# Mutating an antibody Fv against a YlxQ family RNA-binding protein

Target, a YlxQ family protein from Alkalicoccus (possibly one domain of it): MNSKQKSLIGLMLRAGALIMGEELAVKAIQTKKAKAVIISKDASENTLKKISDKCNYYKVPLIQTGDRYEIGEALGKEARVVLALTDKGFAEAFMKHEVKSAE

Starting Fv: VH: QVQLVQSGAEVKKPGASVKVSCRASGYTFDDYGYSWVRQAPGQGLEWMGWITDYYDVIDYSQKLQGRVTMTTDTSTNTVYMELRTLQSDDTAVYYCARDPLDESSPDVFSGMDVWGQGTTVTVSS VL: DVVMTQSPLSLPVTLGQPASISCRSSQSLLNNAGDTNLNWFQQGPGQSPRRLIYKVSNRASGVPDRFSGSGSGTDFTLKISRVEAEDVGVYYCMQRRGTRFTFGGGTKVEIK

A model of the two together, with the target as the first chain:
Amino acid sequence: MNSKQKSLIGLMLRAGALIMGEELAVKAIQTKKAKAVIISKDASENTLKKISDKCNYYKVPLIQTGDRYEIGEALGKEARVVLALTDKGFAEAFMKHEVKSAE
Amino acid sequence: QVQLVQSGAEVKKPGASVKVSCRASGYTFDDYGYSWVRQAPGQGLEWMGWITDYYDVIDYSQKLQGRVTMTTDTSTNTVYMELRTLQSDDTAVYYCARDPLDESSPDVFSGMDVWGQGTTVTVSS
Amino acid sequence: DVVMTQSPLSLPVTLGQPASISCRSSQSLLNNAGDTNLNWFQQGPGQSPRRLIYKVSNRASGVPDRFSGSGSGTDFTLKISRVEAEDVGVYYCMQRRGTRFTFGGGTKVEIK
């Protein structure tokens, strides 16, 4: 994750525009509250499969980036593997920064 | 000193477009997001949209989606709002306001801590 | 979108007396971060709005301590402990959730 993406998820947390945790993220996907999902690169195979399957079924973008400690640090929290982004504007901006990093 | 200075009053005909500017000074432009808010004569405040430059985040009110475009110019620390296909009920005072985005600030994400002076837009035939 | 409802719409008051303005949201404003981004604004006649209160109860810089905010969840109140002549104008609550903002309809405070 680049510094803008880290700052952006920190801002989303304070804005109440993200949900942390696998179970809560699945619920957000199923109820169409999730506009995108972030999963760490160090997620277990079981977690990745579960989240990927839900995102694919409900047509929610999935971004695999960072590691659980990097994500946790950006949020001022313990390690985090799965985040659901609940605001369309913030989610689009995060994905845009991910594409720019790859270039 | 912190201030937002808006462009001058505009008179437009129905069907035209208007572009209002809001120039920021006295602070770091990218530490803030910007809202546009309008007020028709004798009416309340209506939020139109919000834009950030640093995060490249933008959102518009559902009512105005498709008619409004907001942009920034970081070389001049300026925010723009363009409203297209003007009608008489778009006659209003248009305000810009800044929104603290610095995570260390106690009022981060509260919104609209400093307002511009307003720009009167009159739509008449 | 969240709907904000203010009451009363018009509030005539006697100088030196207290005033109370209610703001109600269609949904809880407590977010996943434990914050409530409910703010209050004052607009004097012919003036731009100014922020009075942020995050329910925090006075903005330069705001007299006769102004106080309270509430939680869906119900919020702005109080003026002793109304001054300079307090005339329209008061708005505003909520922010994510990238979206919603104002209440306003409460006009006037001296009777």
């Amino acid at each position: 994750m680049n510094s803008k993406q880290k700052s952006l998820i920190g801002l989303m947390l304070r804005a109440g525009a993200l949900i942390m945790g696998e179970e809560l993220a699945v619920k957000a996907i199923q109820t169409k509250k999730a506009k995108a999902v972030i999963i760490s690169k160090d997620a277990s195979e079981n977690t990745l499969k579960k989240i990927s399957d839900k995102c694919n079924y409900y047509k929610v973008p999935l971004i695999q980036t960072g590691d659980r400690y990097e994500i946790g640090e950006a949020l001022g929290k313990e390690a985090r593997v799965v985040l659901a982004l609940t605001d369309k504007g913030f989610a689009e901006a995060f994905m845009k920064h991910e594409v720019k990093s790859a270039e | 000193q912190v201030q937002l200075v808006q462009s001058g009053a505009e008179v437009k005909k129905p069907g035209a477009s208007v572009k209002v500017s809001c120039r920021a000074s006295g602070y770091t432009f990218d530490d803030y997001g910007y809202s546009w808010v309008r007020q028709a004569p004798g009416q309340g405040l209506e939020w139109m949209g919000w834009i950030t430059d640093y995060y490249d985040v933008i959102d518009y009110s559902q009512k105005l989606q498709g008619r409004v475009t907001m942009t920034t110019d970081t070389s001049t620390n300026t925010v723009y709002m363009e409203l297209r296909t003007l009608q008489s009920d778009d006659t209003a005072v248009y305000y810009c306001a800044r929104d603290p985005l610095d995570e260390s600030s106690p009022d981060v994400f509260s919104g609209m801590d400093v307002w511009g002076q307003g720009t009167t837009v009159t739509v008449s035939s | 979108d969240v709907v904000m409802t203010q009451s009363p719409l018009s509030l005539p008051v006697t100088l030196g007396q207290p005033a109370s303005i209610s703001c109600r949201s269609s949904q809880s404003l407590l977010n996943n971060a434990g914050d409530t981004n409910l703010n209050w604004f004052q607009q004097g006649p012919g003036q731009s709005p100014r922020r009075l209160i942020y995050k329910v109860s925090n006075r903005a810089s330069g705001v007299p301590d006769r102004f106080s905010g309270s509430g939680s969840g869906t119900d919020f109140t702005l109080k003026i402990s002793r109304v001054e002549a300079e307090d005339v104008g329209v008061y708005y609550c505003m909520q922010r959730r994510g990238t979206r903002f919603t104002f209440g309809g306003g409460t006009k405070v006037e001296i009777k």

Residues are numbered sequentially along each chain; those labelled VH or VL belong to the antibody, all others to the target. The site joined a helical stretch from Lys4 to Ala15, the loop and strand following it, and the region from Asp87 to Lys100. Hydrophobic Leu8, Leu11 and Phe90 lay among charged residues such as Arg14 and Lys96.

All structures were predicted and all outcomes reflect a computed interface score, with nothing confirmed by experiment. Each mutant was compared with the parent, the best design up to that point.

## VH Tyr55→Arg, VL Arg97→Tyr and VL Gly98→Glu

This mutant ranked far worse than the starting Fv. In CDR-H2, VH Tyr55 had rested against Ser7, Leu8 and Leu11, while the two CDR-L3 residues only grazed the target. The mutant could not be placed reliably, so its contacts offered no explanation.

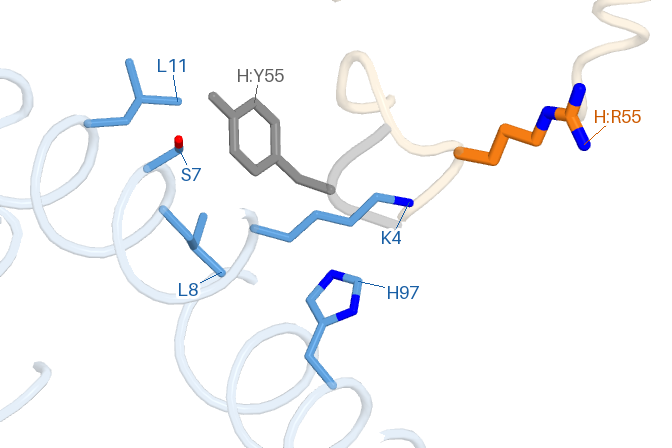
VH Tyr55→Arg, overlaid on the parent's pose near Ser7, Leu8 and Leu11, with the old side chain gray, the new one orange and target residues blue. In every panel, a dashed line is a polar contact in that particular model; only those that persist from model to model count as bonds in the text.

## VH Glu103→Leu, VL Ala33→Gly and VL Phe101→Met

These mutations were expected to enhance affinity, and the mutant became the parent. In CDR-H3, VH Leu103 traded glutamate's hydrogen bond to the Leu11 backbone for wider packing across Ser7, Gly10 and Leu11, plausibly suiting this uncharged helical surface. In CDR-L1, VL Gly33 gave up alanine's contact with Arg14, against which VL Asp35 now packed. Neither residue at VL 101 touched the target steadily. No single mutation could be credited.

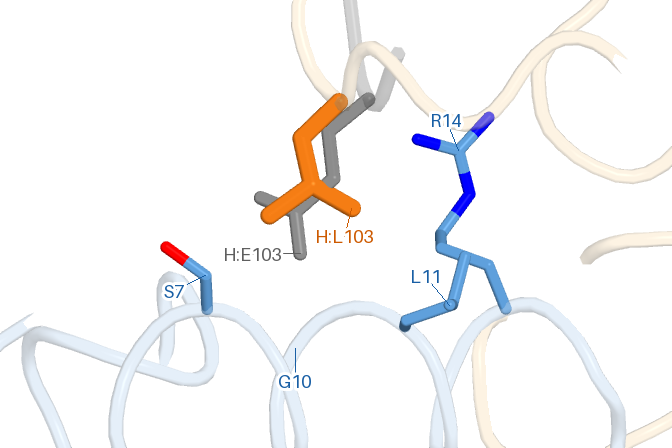
VH Glu103→Leu beside Ser7, Gly10, Leu11 and Arg14.

## VH Val57→Asn and VH Ile58→Phe

The pair was inferior by the score. VH Val57 had covered Gly89, Phe90 and Ala93; asparagine lost Ala93 and probably matched this nonpolar patch less well. VH Phe58 made no lasting contact, and the backbone hydrogen bond from VH Tyr55 to His97 disappeared.

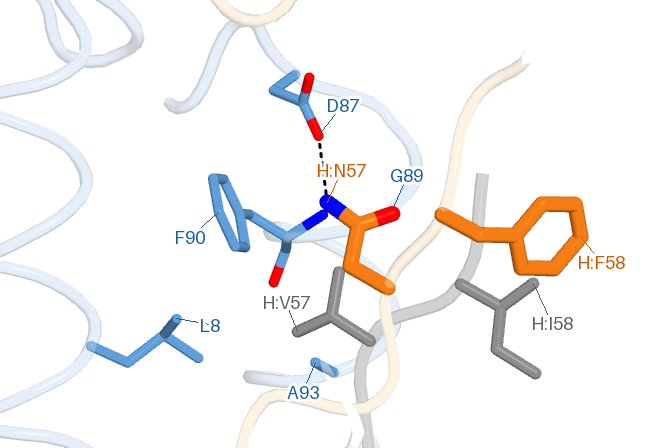
VH Val57→Asn and Ile58→Phe near Gly89, Phe90 and Ala93.

## VH Ile58→Thr and VH Val108→Ala

Predicted affinity fell with these smaller side chains. Both positions were peripheral, although VH Ala108 lost valine's light touch on Leu11. VH Leu103 also left Ser7 and VL Asp35 stopped packing against Arg14, suggesting an indirect effect.

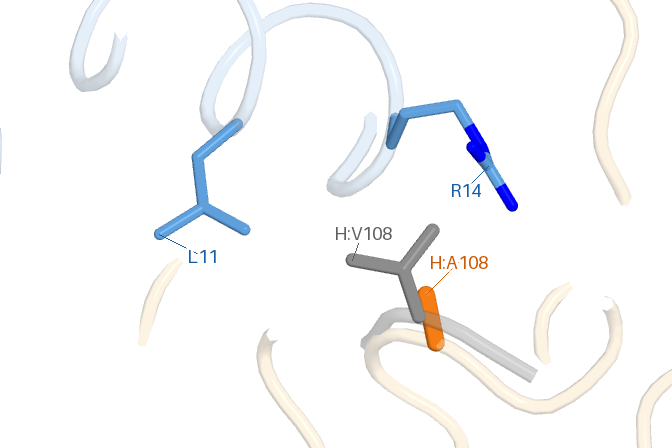
VH Val108→Ala near Leu11 and Arg14.

## VH Tyr55→Asn, VH Val57→Thr and VL Arg97→Asn

The combination ranked far worse. VH Asn55 kept the His97 hydrogen bond and the Leu8 contact, but no longer reached Lys4, Ser7 or Leu11. VH Thr57 and VL Asn97 reproduced their predecessors' contacts, so the missing ring was the most visible loss, though not a proven cause.

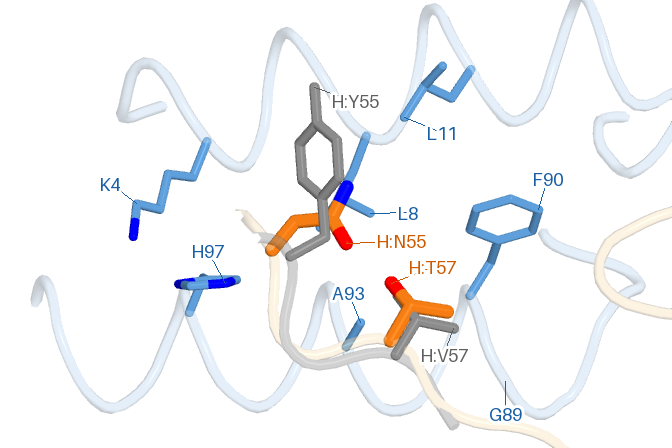
VH Tyr55→Asn and Val57→Thr with Lys4, Leu8, Leu11 and Phe90.

## VH Asp56→Thr, VH Leu103→Ser and VL Asp35→Glu

This mutant was expected to reduce affinity. Neutral VH Thr56 could not keep aspartate's salt bridge to Lys96. VH Ser103 hydrogen-bonded to Arg14 through its backbone but lost leucine's packing along the helix. VL Glu35 preserved the Arg14 salt bridge, making the VH changes the likelier causes.

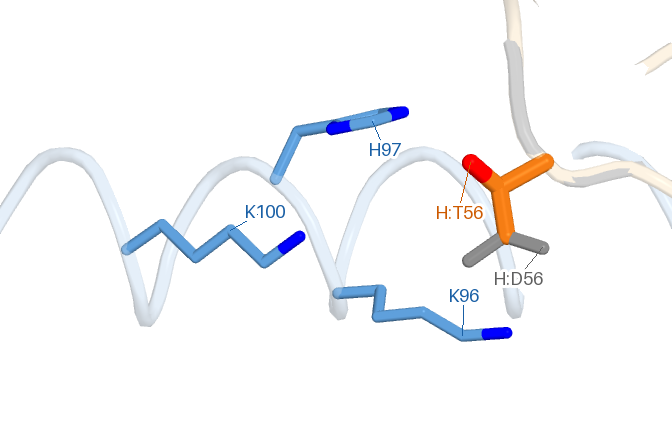
VH Asp56→Thr near Lys96, His97 and Lys100.

## VH Tyr54→Ser, VH Tyr55→Ala and VL Asp35→Gln

By the score, the result was greatly inferior. VH Ser54 only brushed Lys4, which tyrosine had packed against and hydrogen-bonded, and VH Ala55 made no stable contact. VL Gln35 lost the Arg14 salt bridge, and the bridge from VH Asp56 to Lys96 also broke. Packing and charge pairing were thus lost together.

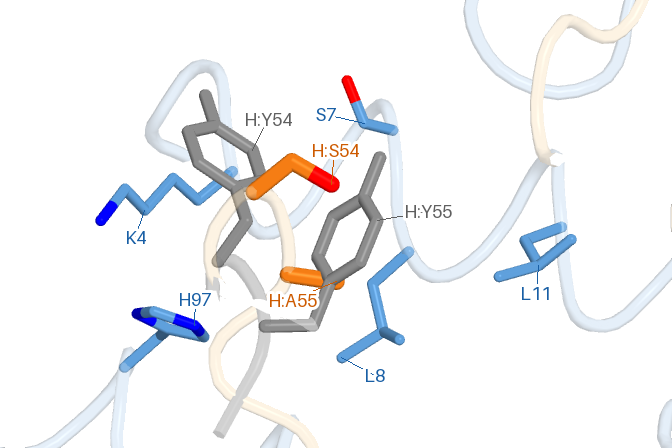
VH Tyr54→Ser and Tyr55→Ala beside Lys4, Ser7, Leu8 and Leu11.

## VH Asp56→Ile and VL Gly98→Trp

The double mutant ranked worse. VH Ile56 offered Lys96 no countercharge. VL Gly98 had formed a backbone-to-backbone hydrogen bond with Ala15, whereas tryptophan merely skimmed Ala15 and Gly16, perhaps because its bulk hindered close approach.

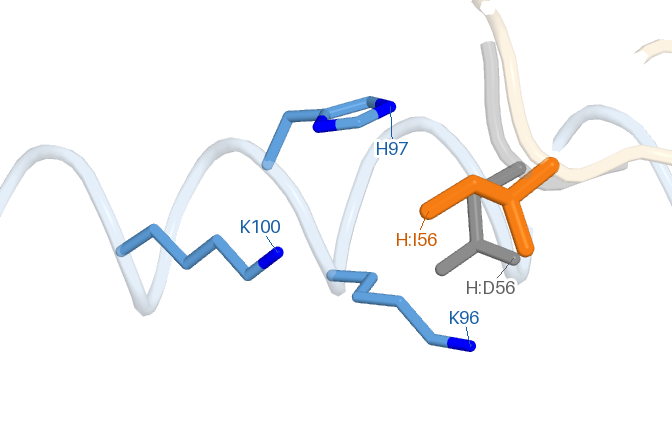
VH Asp56→Ile near Lys96, His97 and Lys100.

## VH Leu103→Tyr and VL Gly98→Pro

Lower affinity was predicted here. VH Tyr103 retained leucine's contacts and added a backbone hydrogen bond to Arg14. VL Pro98 packed against Ala15, Ala17, Asp87 and Phe90 but, lacking an amide hydrogen, could not donate a backbone hydrogen bond, and the one with Ala15 vanished. VH Trp50 also left Phe90. The new contacts evidently did not compensate.

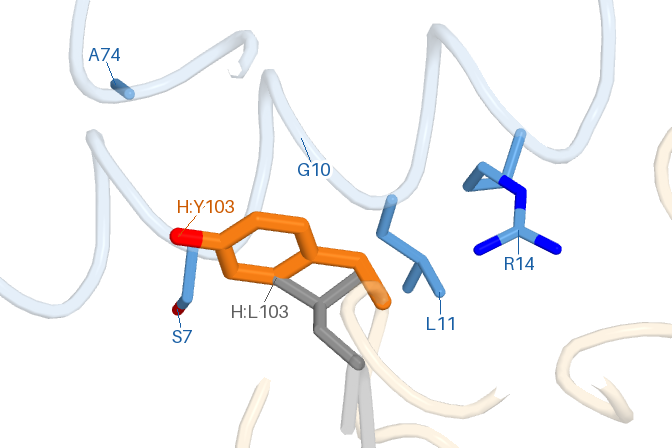
VH Leu103→Tyr beside Ser7, Gly10, Leu11 and Arg14.

## VH Leu103→Lys, VL Asp35→Arg and VL Gly98→Ser

These mutations proved inferior by the score. VH Lys103 lost the helix packing, and VL Ser98 lost the Ala15 hydrogen bond. VL Arg35 bonded to the Arg14 backbone but replaced a salt bridge with two adjacent positive charges, probably an unfavorable exchange.

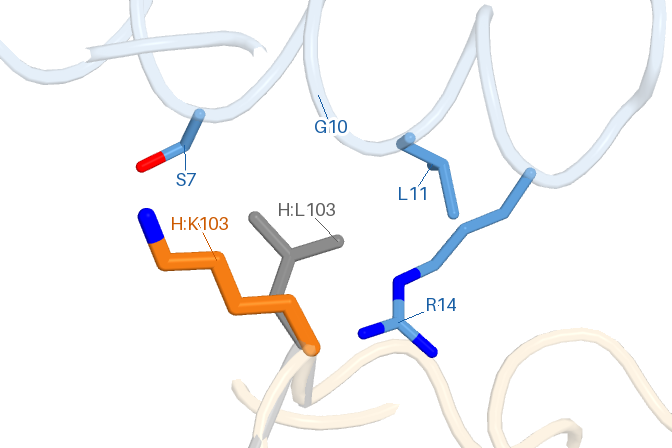
VH Leu103→Lys beside Ser7, Gly10, Leu11 and Arg14.

## VH Tyr54→Asp and VH Phe109→Leu

The mutant ranked better and replaced the parent. VH Asp54 still lay against Lys4 and exchanged a backbone hydrogen bond for a salt bridge. In CDR-H3, VH Leu109 kept Leu11 and Ala15 while swapping Phe90 for Arg14. Nearby, VH Asp59 paired with Lys88 and VH Asp56 hydrogen-bonded to His97, although VH Leu103 left Ser7. Better charge matching was a plausible reason, but neither mutation was tested alone.

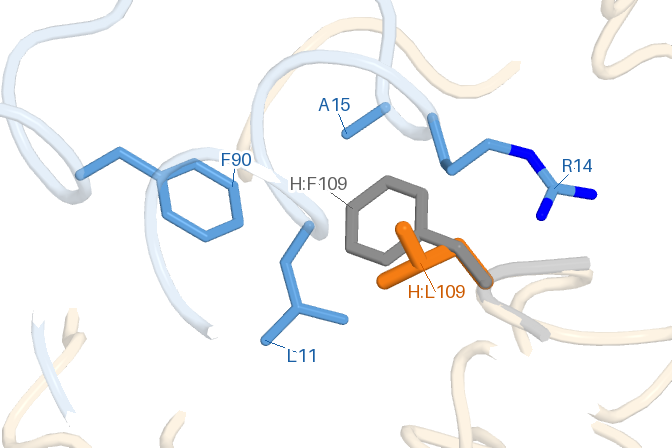
VH Phe109→Leu among Leu11, Arg14, Ala15 and Phe90.

## VL Lys55→Gln, VL Arg96→Trp and VL Thr99→Tyr

This set ranked far below the new parent. It removed a like charge near Arg14 from CDR-L2, but also replaced VL Arg96, which contacted Ala15, and VL Thr99, which hydrogen-bonded to Asp87 and lay against Gly89 and Phe90. Two large rings may have crowded CDR-L3, though the modelled complex was too uncertain to tell.

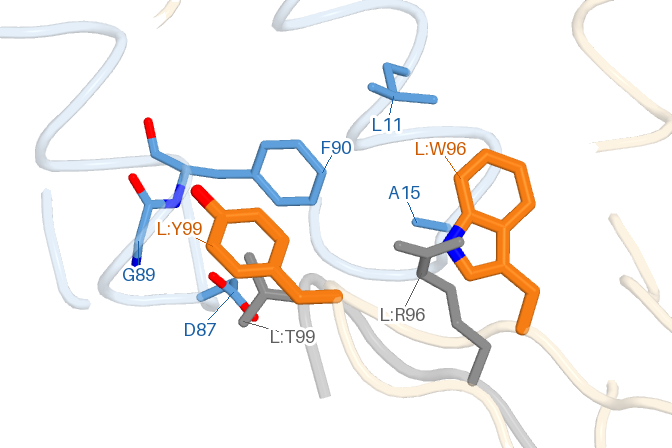
VL Thr99→Tyr and Arg96→Trp near Ala15, Asp87, Gly89 and Phe90.

## VH Tyr55→Val, VH Asp56→Tyr and VH Leu103→Trp

Expected affinity declined. VH Val55 kept only Leu8 and the His97 hydrogen bond. VH Tyr56 leaned against His97 but forfeited aspartate's hydrogen bond there and its salt bridge, by now with Lys100. VH Trp103 reached Leu75 while leaving Leu11. The rings apparently replaced these interactions poorly.

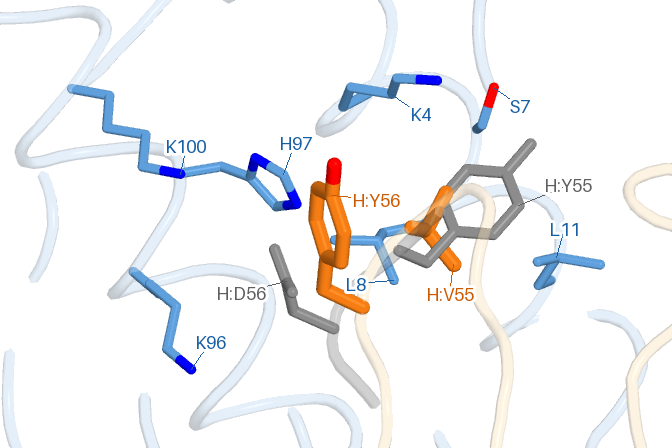
VH Tyr55→Val and Asp56→Tyr with Leu8, Lys96, His97 and Lys100.

## VH Asp54→Gly, VL Lys55→Leu and VL Gly98→Ala

A large reduction in affinity was predicted. VH Gly54 lost the Lys4 salt bridge, and the bridge from VH Asp59 to Lys88 went too. VL Leu55 removed the like charge near Arg14, while VL Ala98 kept the Ala15 hydrogen bond and added contact with Asp87. The lost ion pairs seemed the likeliest explanation.

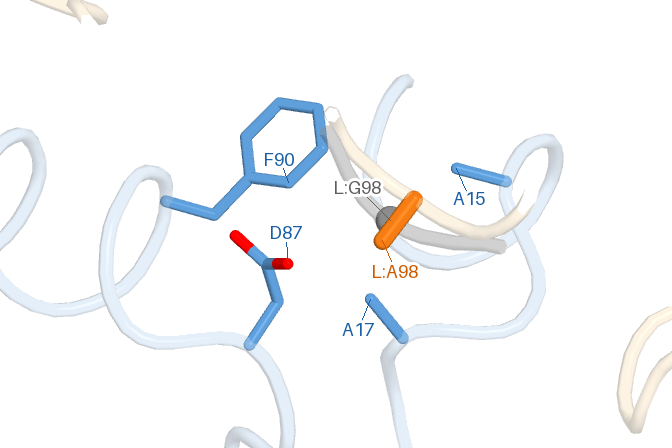
VL Gly98→Ala near Ala15, Ala17, Asp87 and Phe90.

## VL Arg97→Tyr and VL Gly98→Asp

These neighboring mutations were markedly inferior by the score. VL Tyr97, like arginine, only grazed the target. VL Asp98 lost the Ala15 hydrogen bond and brought negative charge toward Asp87, a possible repulsion. VL Asn37 also lost its bond to the Arg14 backbone.

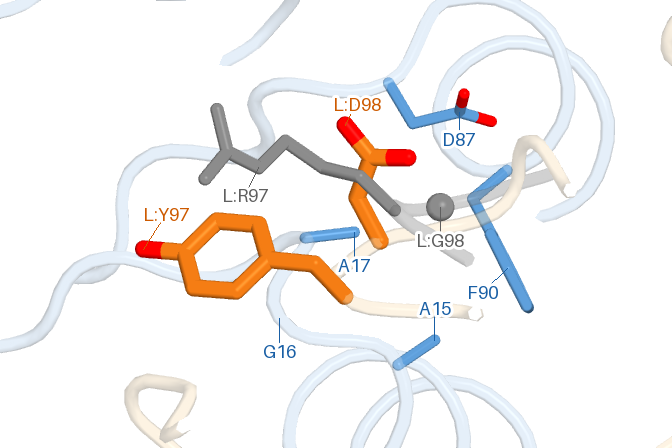
VL Arg97→Tyr and Gly98→Asp near Ala15, Gly16 and Asp87.

## VH Asp56→Gly, VL Gly33→Ala and VL Thr99→His

The triple mutant ranked much worse. VH Gly56 surrendered the interactions with Lys96, His97 and Lys100. VL Ala33 gained packing against Leu13 and Arg14, and VL His99 kept the Asp87 hydrogen bonds but lost Gly89. Removing the aspartate was probably the main cost.

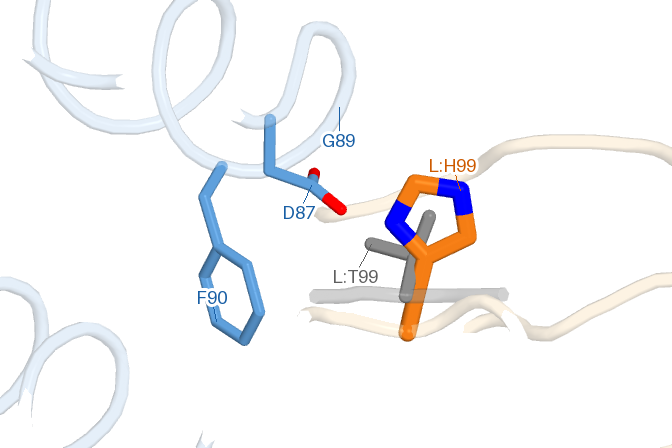
VL Thr99→His beside Asp87, Gly89 and Phe90.

## VH Tyr55→Asn, VL Asn32→Met and VL Arg97→Trp

Predicted affinity was essentially unchanged, and the parent was retained. VH Asn55 lost tyrosine's contacts. However, VL Met32 exchanged a hydrogen bond to the Leu18 backbone for packing against hydrophobic Ile19 and Met20, and VL Trp97 both packed against and hydrogen-bonded to Gly16. These VL gains may have offset the loss, since the earlier mutant containing VH Asn55 had fared far worse.

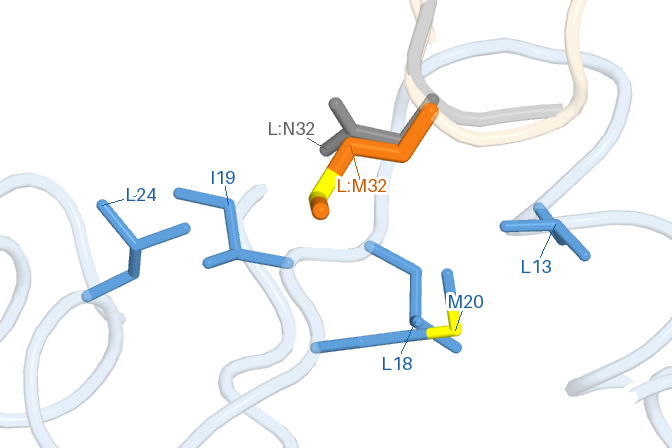
VL Asn32→Met near Leu18, Ile19 and Met20.

## The resulting Fv

The best design carried VH Tyr54→Asp, Glu103→Leu and Phe109→Leu with VL Ala33→Gly and Phe101→Met. It ranked far better than the start, and its interface was predicted with confidence.

Final Fv: VH: QVQLVQSGAEVKKPGASVKVSCRASGYTFDDYGYSWVRQAPGQGLEWMGWITDDYDVIDYSQKLQGRVTMTTDTSTNTVYMELRTLQSDDTAVYYCARDPLDLSSPDVLSGMDVWGQGTTVTVSS VL: DVVMTQSPLSLPVTLGQPASISCRSSQSLLNNGGDTNLNWFQQGPGQSPRRLIYKVSNRASGVPDRFSGSGSGTDFTLKISRVEAEDVGVYYCMQRRGTRMTFGGGTKVEIK

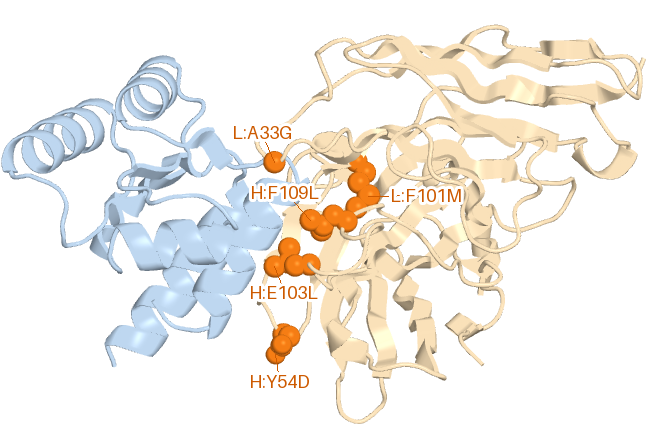
The final complex, with the target pale blue, the Fv pale orange and side chains differing from the start as orange spheres.

## What the target wants from a binder

The predictions favored nonpolar packing bordered by acidic residues, although every mutant combined changes, leaving individual roles inferred. VH Tyr55, Leu103 and Leu109 covered the helix around Leu11, while VH Trp50 and Val57 met Phe90. Aspartates at VH 54, 56 and 59 and VL 35 paired with Lys4, Lys100, Lys88 and Arg14, respectively. CDR-L1 asparagines bonded to the target backbone, and compact VL Gly98 and Thr99 fitted against Ala15 and Asp87.

The predictions argued against neutralizing those aspartates, adding positive charge near Arg14, replacing VH Leu103 with polar or aromatic residues, and giving VL 98 a side chain. Loss of VH Tyr55 was tolerated only alongside new VL contacts with Gly16, Ile19 and Met20.